# Side-chain substitutions in a minibinder against a Vibrio solute-binding protein

The starting design was an 83-residue minibinder that laid two helices against its target, a Vibrio protein containing a solute-binding protein family 3/N-terminal domain. All structures and binding outcomes described here came from computation, and none from experiment.

Target sequence: MFGYFKRLLILTSLILSCFIPPSYANTVNLSAMEWPPFYGKDLPENGFLAAITREAFQRSGYTLELTFMPWKRALSSAQNGLVDGILGLYFAQEREKTLSYSFSIYSSEQVFIKKRNPLNKTDSFDDNKNLLIAVQIGTLQADDAQIEGLNLYPANSNLVSLSMLVKERVDLALMAREYFRFMQNSGLEPSNSSEHIEILDPPFRTYEVYNAFSRKLSRSDELTQAFNQGLSSMKEDGTYNAILARLGVSNLPNEN

Starting design: MEEKTFSDYSEEEQKKIINLAKVMPAVISELASMDPEERIEAVKALFELLKDQSPAYQYLLKNDKSFKESVNKLKKENGIEVN

Structure prediction before any mutation:
């Protein structure tokens, strides 16, 4: 009789451990680059695209986990199924072979930025292809600008593009409106200078931003659908706009 | 000589002090995500932008230990002289 109680306790303990649900069942792991204010490891709520994505998945019972890494590694990790997908990218047709794209999360404008020199009153944007334009290499907007015959200075980062513009080594910079405002509001440009950095109208181009999920994984369609349902629900109940307002993007054009 | 306190700055400068402190960790994270050779160029670009002697930058270097430590670490890791 005493031996049966010891065996029962051991079997009960083993049965209880078998009832622990697998931790991966509720977790979505997305790769991401650093692109403030859209997403970033040290941004409030990891940035507004991450906050939207986290809430959308939470509505479908998933916990979002983000792995921040350089762009090429973020993309290849998602394409190869090392993570469930990638957070926040522009559409490129060649990527559809390896990635299942969500609904668009957000419309982002790529804008020309100029330094106004009070001593030189060149106030209008000249669409002359001879203007030298700093743009981050390896980006869709850089490729599109090249196709349109714009005269590009290839920069390794948006910070280099901005510095080149401030030092007047280029005529213009091309970057996301949100990134420029993030940097402008941070005091990274001269605050009391007679020289001003300003956004030109019209924008170069509008790009839709998506999440995308690895077609290497059997759950890619499930995750795409779960995200899309959560995103639609957030837009209907106003949570989408509340996140944008809370994270300082409420003045941007909205989808109507 | 009396040093300025936070309340001695204009409302615009106070906003810039708060914003720079808030965003610098994210800027440093963006830089840290780059390959080393690209990162060095971008870090130099950051300090060129800060070199125009924003009062916010100077205030934070003097008054925010975490900010100062982050800036000094960034400079040291990328071969830039500490001022």
């Amino acid at each position: 009789m005493f031996g049966y109680f010891k065996r029962l306790l051991i079997l009960t303990s083993l049965i209880l451990s078998c009832f622990i649900p697998p931790s991966y069942a509720n977790t979505v792991n997305l790769s991401a680059m650093e692109w403030p204010p859209f997403y970033g490891k040290d941004l409030p709520e990891n940035g507004f695209l991450a906050a939207i994505t986290r809430e959308a998945f939470q509505r479908s019972g998933y916990t979002l986990e983000l792995t921040f890494m350089p762009w090429k590694r973020a993309l290849s990790s998602a394409q190869n199924g090392l993570v469930d997908g990638i957070l926040g990218l522009y559409f490129a047709q060649e990527r559809e072979k390896t990635l299942s794209y969500s609904f668009s999360i957000y419309s982002s404008e790529q804008v020309f930025i100029k330094k106004r020199n009070p001593l030189n009153k060149t106030d209008s944007f000249d669409d002359n292809k001879n203007l030298l334009i700093a743009v981050q290499i390896g980006t869709l907007q850089a490729d599109d600008a090249q196709i349109e015959g714009l005269n590009l200075y290839p920069a390794n980062s948006n910070l280099v593009s901005l510095s080149m513009l401030v030092k007047e080594r280029v005529d213009l910079a091309l970057m996301a409106r949100e990134y420029f405002r993030f940097m402008q509001n941070s005091g990274l440009e001269p605050s009391n200078s007679s020289e001003h950095i300003e956004i030109l109208d019209p924008p170069f181009r509008t790009y839709e931003v998506y999440n995308a999920f690895s077609r290497k994984l059997s759950r890619s369609d499930e995750l795409t659908q779960a995200f899309n349902q959560g995103l639609s629900s957030m837009k209907e109940d106003g949570t989408y706009n509340a996140i944008l307002a809370r994270l300082g993007v409420s003045n941007l054009p909205n989808e109507n | 000589m009396e040093e300025k306190t936070f309340s001695d700055y204009s409302e615009e400068e106070q906003k810039k002090i708060i914003n720079l402190a808030k965003v610098m960790p994210a800027v440093i994270s963006e830089l840290a995500s780059m390959d080393p050779e690209e990162r060095i160029e971008a870090v130099k670009a950051l300090f060129e932008l800060l070199k125009d002697q924003s009062p916010a930058y100077q205030y934070l270097l003097k008054n925010d230990k975490s900010f100062k430590e982050s800036v000094n670490k960034l400079k040291k890791e990328n071969g830039i002289e500490v001022n």

Along the binder's first helix, Val23 rested on target Phe182 and Ser186, Ala26 on target Leu43, and Val27 on target Met183. Binder Asn19, Ser29 and Glu30 made hydrogen bonds to the target's Asn185 backbone, Asp42 and Tyr179, respectively. Along the second helix, Ala45 sat against target Val160, Glu48 hydrogen-bonded to target Ser163, and Leu49 covered target Leu162, Ser163 and Val166. Binder Leu20, Leu46 and Leu50 gathered around target Leu188.

Every substitution was made in the binder. Each design was built from the template, meaning the best design so far, and compared with it.

1. The Ala26 to Lys variant was predicted to associate with the target less readily than the template. Alanine had touched only target Leu43, while lysine also reached target Pro44 and Phe182. The added contacts did not explain the loss, although placing a charge among nonpolar side chains may have carried a cost. Ala26 was kept.

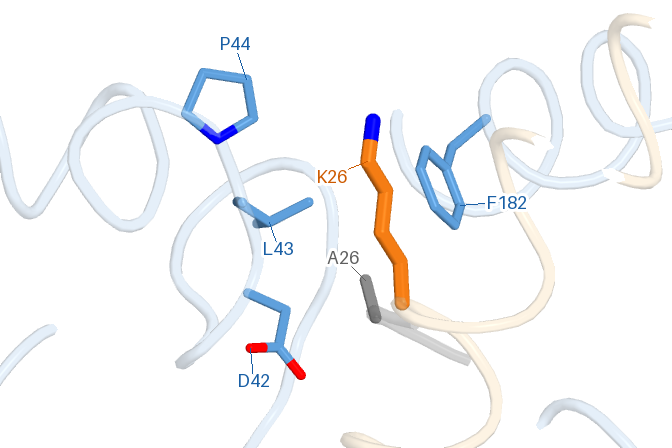
Ala26 to Lys near target Leu43, Pro44 and Phe182, with the old side chain in gray, the new one in orange and target residues in blue. Dashes in these pictures mark polar contacts in a single prediction; the discussion ignores those that don't recur across predictions.

2. For Ala45 to Ile, predicted binding deteriorated sharply. Alanine's methyl group had rested on target Val160, and with isoleucine the binder could not be placed reliably. A bulky side chain that branches next to the backbone probably did not fit where the two helices approached closely. The substitution was dropped.

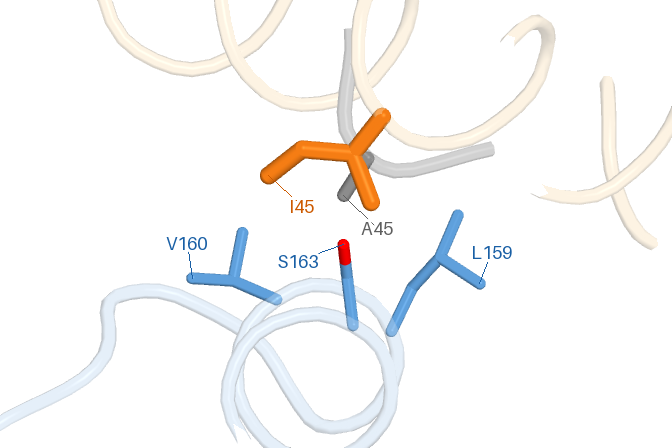
Ala45 to Ile beside target Leu159, Val160 and Ser163.

3. The variant combining Ala45 to Val with Glu48 to Leu showed greatly reduced binding in the prediction. No dependable complex emerged. Valine again put a branched side chain at the position facing target Val160, while leucine removed the carboxylate that had hydrogen-bonded to target Ser163 beside Lys167. Either could have been responsible, and neither was kept.

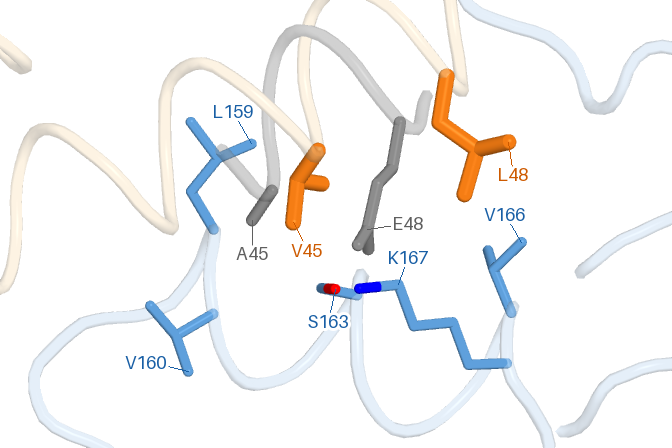
Ala45 to Val and Glu48 to Leu, with target Val160, Ser163 and Lys167.

4. With Val27 to Ile and Glu48 to Asp, the modelled interface was likely better than the template's. Isoleucine kept valine's contact with target Met183 and offered more nonpolar surface. The shorter aspartate gave up the hydrogen bond to target Ser163 but formed a salt bridge with target Lys167. Both changes were plausible contributors, and the pair entered the template together.

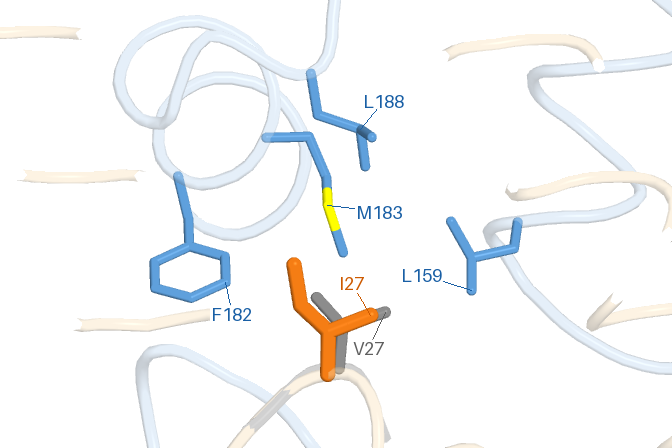
Val27 to Ile among target Leu159, Phe182, Met183 and Leu188.

5. The Val23 to Ser variant was expected to associate more readily than the template. Serine touched the same target residues as valine, Phe182 and Ser186, so the contacts gave no immediate explanation. Later models showed Ser23 hydrogen-bonding to the backbone of target Ser186, which suggested that a small polar residue suited this spot. This design became the template.

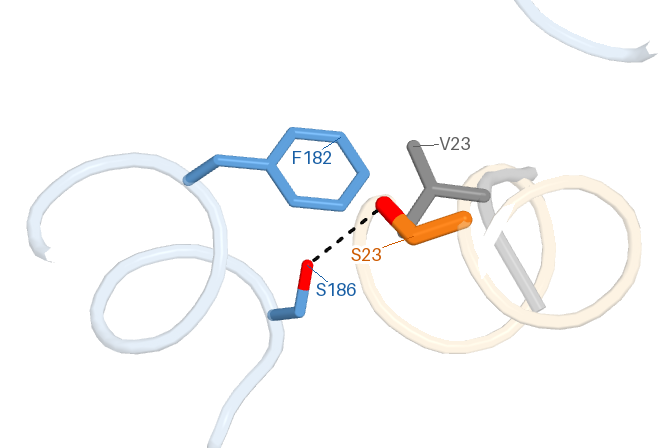
Val23 to Ser against target Phe182 and Ser186.

6. For Ile27 to Glu together with Met34 to Asp, computed binding fell steeply. Ile27 had lain against target Phe182 and Met183, and binder Met34 against target Ser157, but the variant had no trustworthy placement. Burying a carboxylate against aromatic and sulfur-containing side chains is usually costly, though the effect of Asp34 could not be separated from it. Both were discarded.

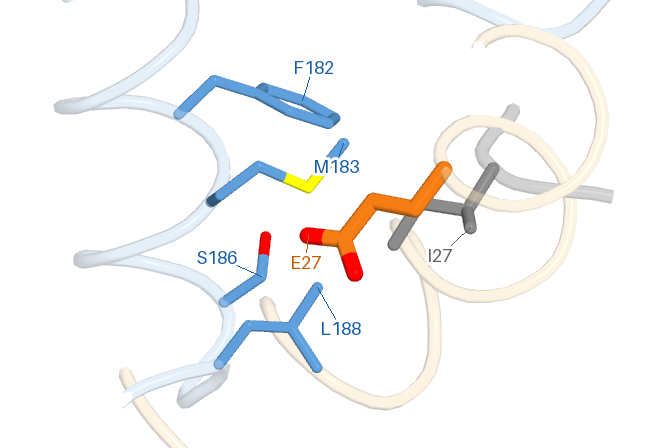
Ile27 to Glu near target Phe182, Met183 and Leu188, with the variant laid onto the earlier design's pose.

7. The Ser29 to Ala variant showed essentially unchanged predicted binding. Removing the hydroxyl ended the hydrogen bond to target Asp42, and alanine touched target Lys41 instead. Elsewhere, binder Gln53 came against target Pro190. The hydrogen bond appeared dispensable, perhaps because water can serve an aspartate equally well. The template retained Ser29.

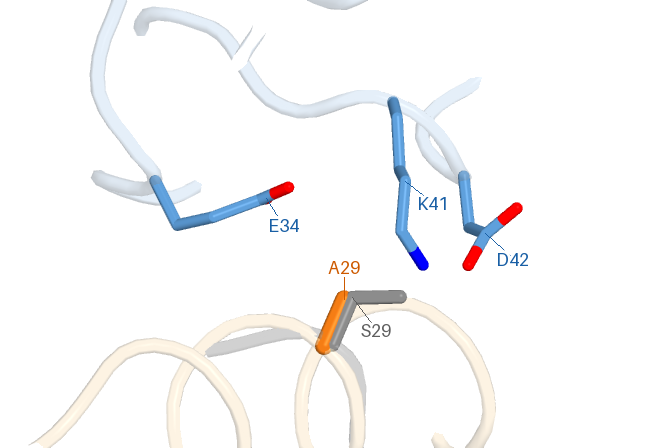
Ser29 to Ala with target Glu34, Lys41 and Asp42.

8. With Gln53 to Leu, the computed interface was probably about as good as the template's. Glutamine, in the loop after the second helix, had made no consistent contact, whereas leucine reached target Val166, Leu188, Glu189 and Pro190. Why this extra packing brought no clear gain was not evident. The substitution was not carried forward.

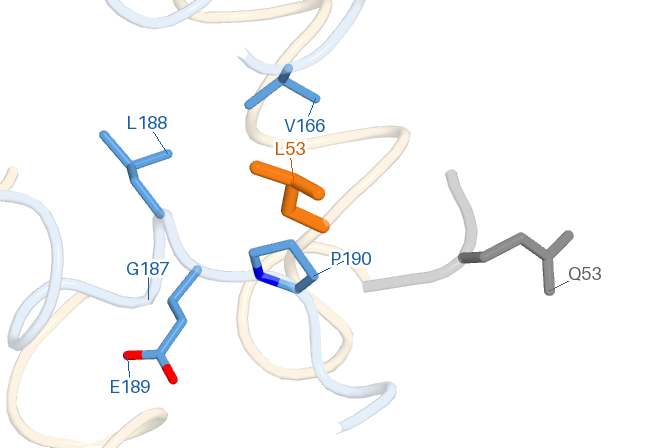
Gln53 to Leu near target Val166, Leu188, Glu189 and Pro190, with the old binder laid onto the new pose.

9. The variant with Ala26 to Arg and Leu31 to Tyr was predicted to associate far less readily than the template. Alanine had touched target Leu43 and leucine had just grazed target Leu159, but with both enlarged the model found no reliable arrangement. Arginine may have shared lysine's difficulty at position 26, or the tyrosine ring may have crowded the interface. Neither was adopted.

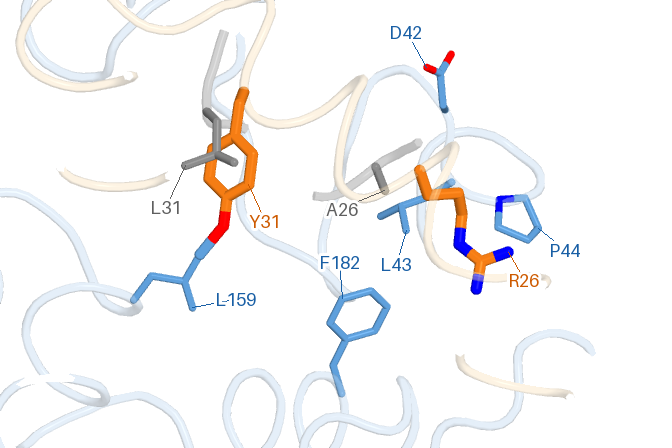
Ala26 to Arg and Leu31 to Tyr, with target Leu43, Pro44, Leu159 and Phe182.

10. For Leu49 to Tyr with Gln53 to Asp, predicted binding improved. Tyrosine kept leucine's contacts with target Leu162 and Val166, and exchanged target Leu159, Ser163 and Leu188 for Met183 and Pro190. The backbones of binder Asp48 and Tyr49 now hydrogen-bonded to target Ser191, and that of binder Lys51 to the backbone of target Glu189. Binder Leu20 gained contact with target Leu188 as Leu46 lost it, and binder Pro25 left target Asp42.

    Asp53, like glutamine, made no lasting contact. The ring therefore seemed the likelier cause, filling a nonpolar patch and drawing the backbones together, although it was not tested alone. Both substitutions joined the template.

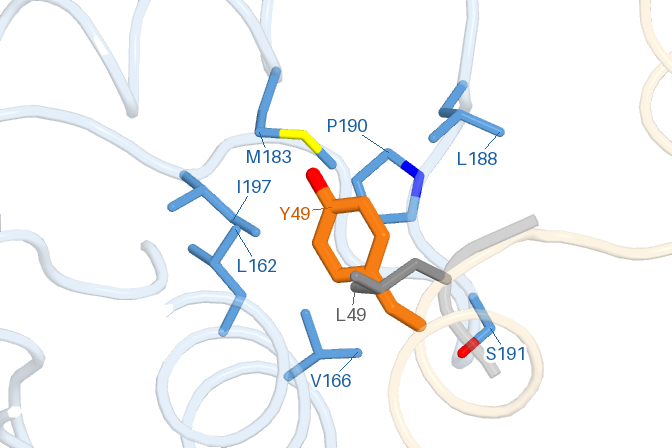
Leu49 to Tyr among target Leu162, Val166, Met183, Pro190 and Ser191.

11. The variant reverting Ile27 to Val and Tyr49 to Leu showed reduced binding in the model. Valine only brushed target Phe182 and Met183, where isoleucine had packed. Leucine lost target Met183 and Pro190, and its backbone bonded to target Glu189 instead of Ser191. The backbone bonds from binder Asp48 and Lys51 also disappeared, though Asp48 gained a hydrogen bond to target Ser163. The result supported the larger residues as a pair, and both stayed.

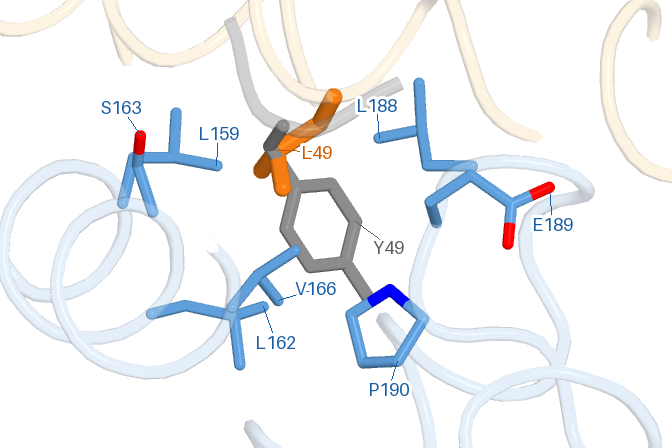
Tyr49 to Leu with target Leu162, Ser163, Val166, Glu189 and Pro190.

12. With Ser33 to Ile and Lys51 to Asn, the predicted interface was roughly level with the template's. Serine had touched only target Glu34, while isoleucine also spread over target Met33, Phe68, Met69 and Pro70, without evident benefit. Asn51 preserved lysine's hydrogen bond to target Glu189, which was understandable because that bond joined the two backbones. The template was left as it was.

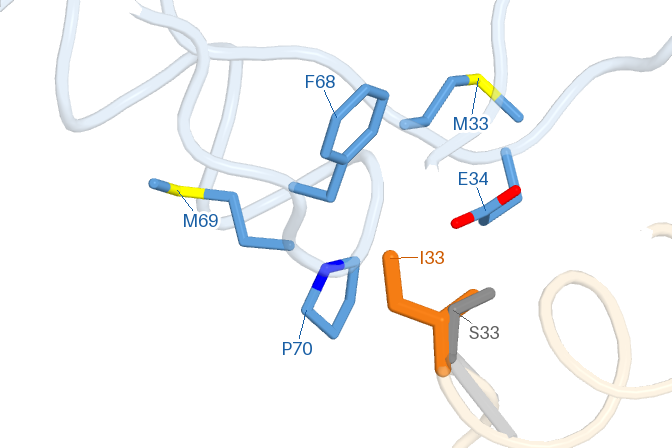
Ser33 to Ile near target Met33, Glu34, Phe68, Met69 and Pro70.

13. The variant combining Ala45 to Ile with Tyr49 to Leu was expected to associate much less readily than the template. Isoleucine pressed on target Leu159 and Ser163 as well as Val160. Leucine left the patch tyrosine had covered and lay against target Leu188. The hydrogen bonds from binder Glu41 to target Asn156 and from binder Asp48 to target Ser191 were lost. As in design 2, bulk at position 45 may have displaced the helix, with the missing ring possibly adding to the cost. Neither substitution was retained.

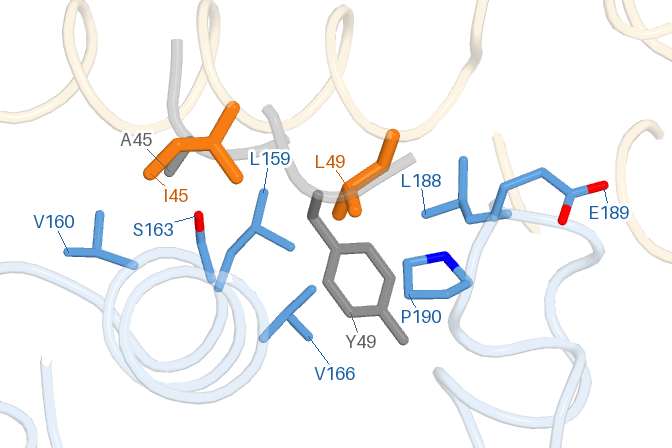
Tyr49 to Leu and Ala45 to Ile, with target Leu159, Val160, Ser163 and Leu188.

14. For Leu50 to Asn, computed binding held about steady. Asparagine stayed against target Leu188 and added a hydrogen bond to the backbone of target Glu189. That bond may have offset the reduced nonpolar surface, so this loop position did not seem to require a hydrophobic residue. Leu50 remained in the template.

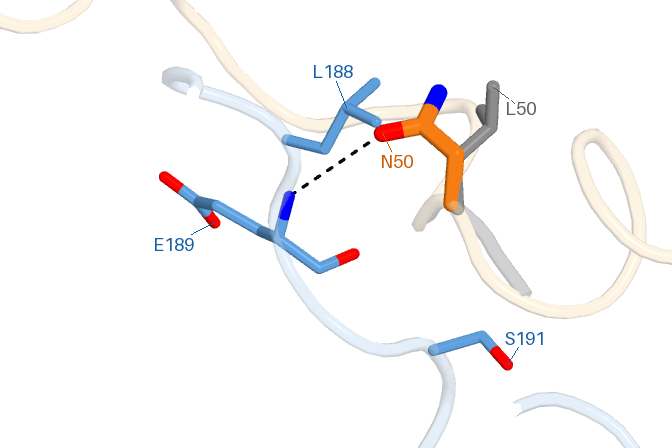
Leu50 to Asn beside target Leu188, Glu189 and Ser191.

15. The Ala45 to Ser variant showed little change in predicted binding. Serine rested on target Val160 as alanine had, although binder Tyr49 lost touch with target Met183. Set against the isoleucine and valine designs, this suggested that small size mattered more here than nonpolar character. Alanine was kept.

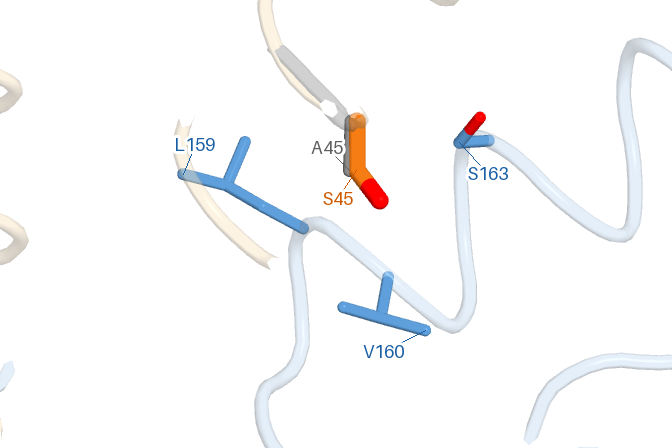
Ala45 to Ser facing target Leu159, Val160 and Ser163.

16. With Glu30 to Tyr and Leu50 to Arg, the modelled interface was likely worse than the template's. Tyrosine still touched target Glu34, Pro36 and Tyr179 but lacked glutamate's hydrogen bond to Tyr179. Arginine stayed on target Leu188 and bonded to its backbone. Elsewhere, binder Lys16 lost its salt bridge to target Glu189, Ser23 its bond to target Ser186, and Ile27 its contact with target Met183. The first helix had apparently shifted, but which substitution moved it was unclear, and both were dropped.

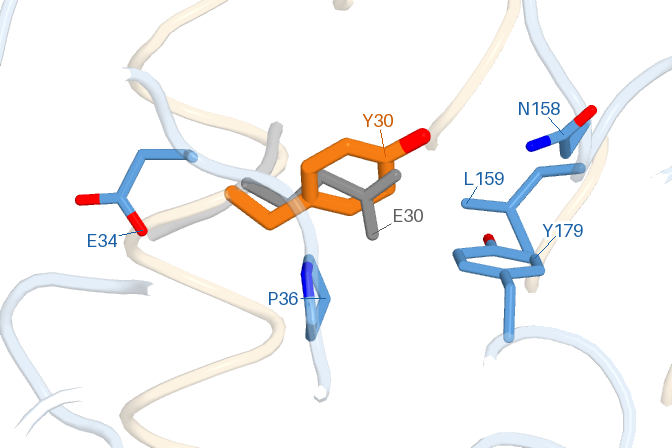
Glu30 to Tyr with target Glu34, Pro36 and Tyr179.

17. The variant with Lys16 to Ala and Leu50 to Glu was predicted to associate far less readily than the template. Alanine could not form lysine's salt bridge with target Glu189 and merely skimmed target Ser186 and Gly187. Glutamate remained on target Leu188, bringing a negative charge close to that same Glu189. Binder Ser23 and Asp48 lost their hydrogen bonds to the target, and Ile27 left target Phe182. Lost attraction and added repulsion may both have contributed, and the template stood.

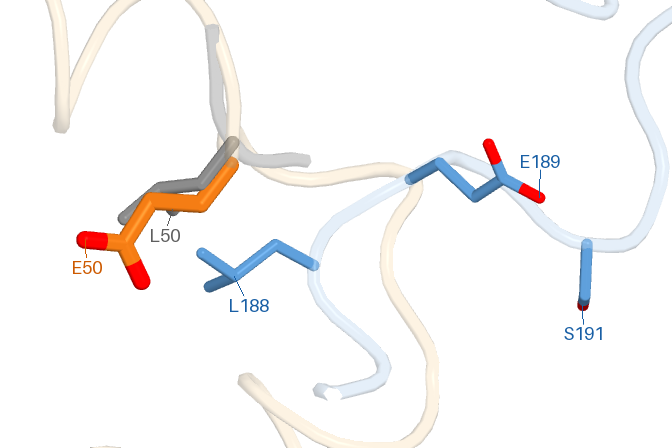
Leu50 to Glu near target Leu188, Glu189 and Ser191.

The best design overall was design 10, which carried Val23 to Ser, Val27 to Ile, Glu48 to Asp, Leu49 to Tyr and Gln53 to Asp. Its predicted binding was far better than that of the starting design, and its interface was modelled with confidence.

Final design: MEEKTFSDYSEEEQKKIINLAKSMPAIISELASMDPEERIEAVKALFDYLKDDSPAYQYLLKNDKSFKESVNKLKKENGIEVN

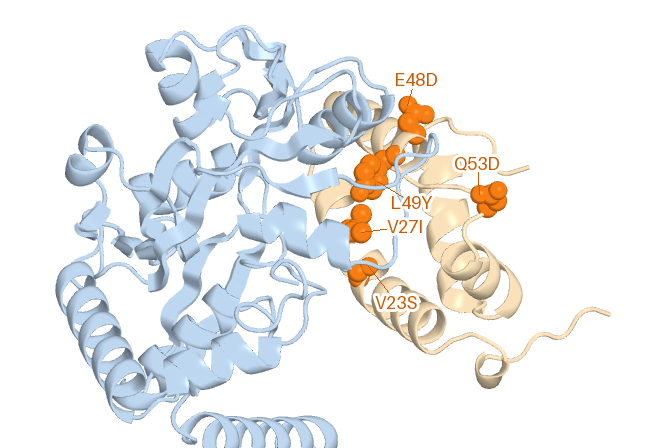
The whole final complex, with the target in pale blue, the binder in pale orange and side chains that differ from the start as orange spheres.

The predictions favored a nonpolar center bordered by polar contacts. At the center, binder Ile27 lay on target Phe182 and Met183, and an aromatic Tyr49 spanned target Leu162, Val166, Met183 and Pro190, with backbone hydrogen bonds from binder positions 48, 49 and 51 securing the adjacent target loop. Both residues had arrived with a second substitution, so their individual shares remained uncertain. A small polar serine was preferred at position 23, and position 45 appeared to need alanine or serine opposite target Val160. The predictions also supported keeping binder Lys16 beside target Glu189 and an acidic Glu30 beside target Tyr179, though neither was tested alone.

The predictions argued against branched bulk at position 45 and long basic side chains at position 26. Less directly, they disfavored acidic residues at positions 27 and 50. Position 29 tolerated alanine and position 50 asparagine, while extra nonpolar contact at positions 33 and 53 brought no clear predicted gain.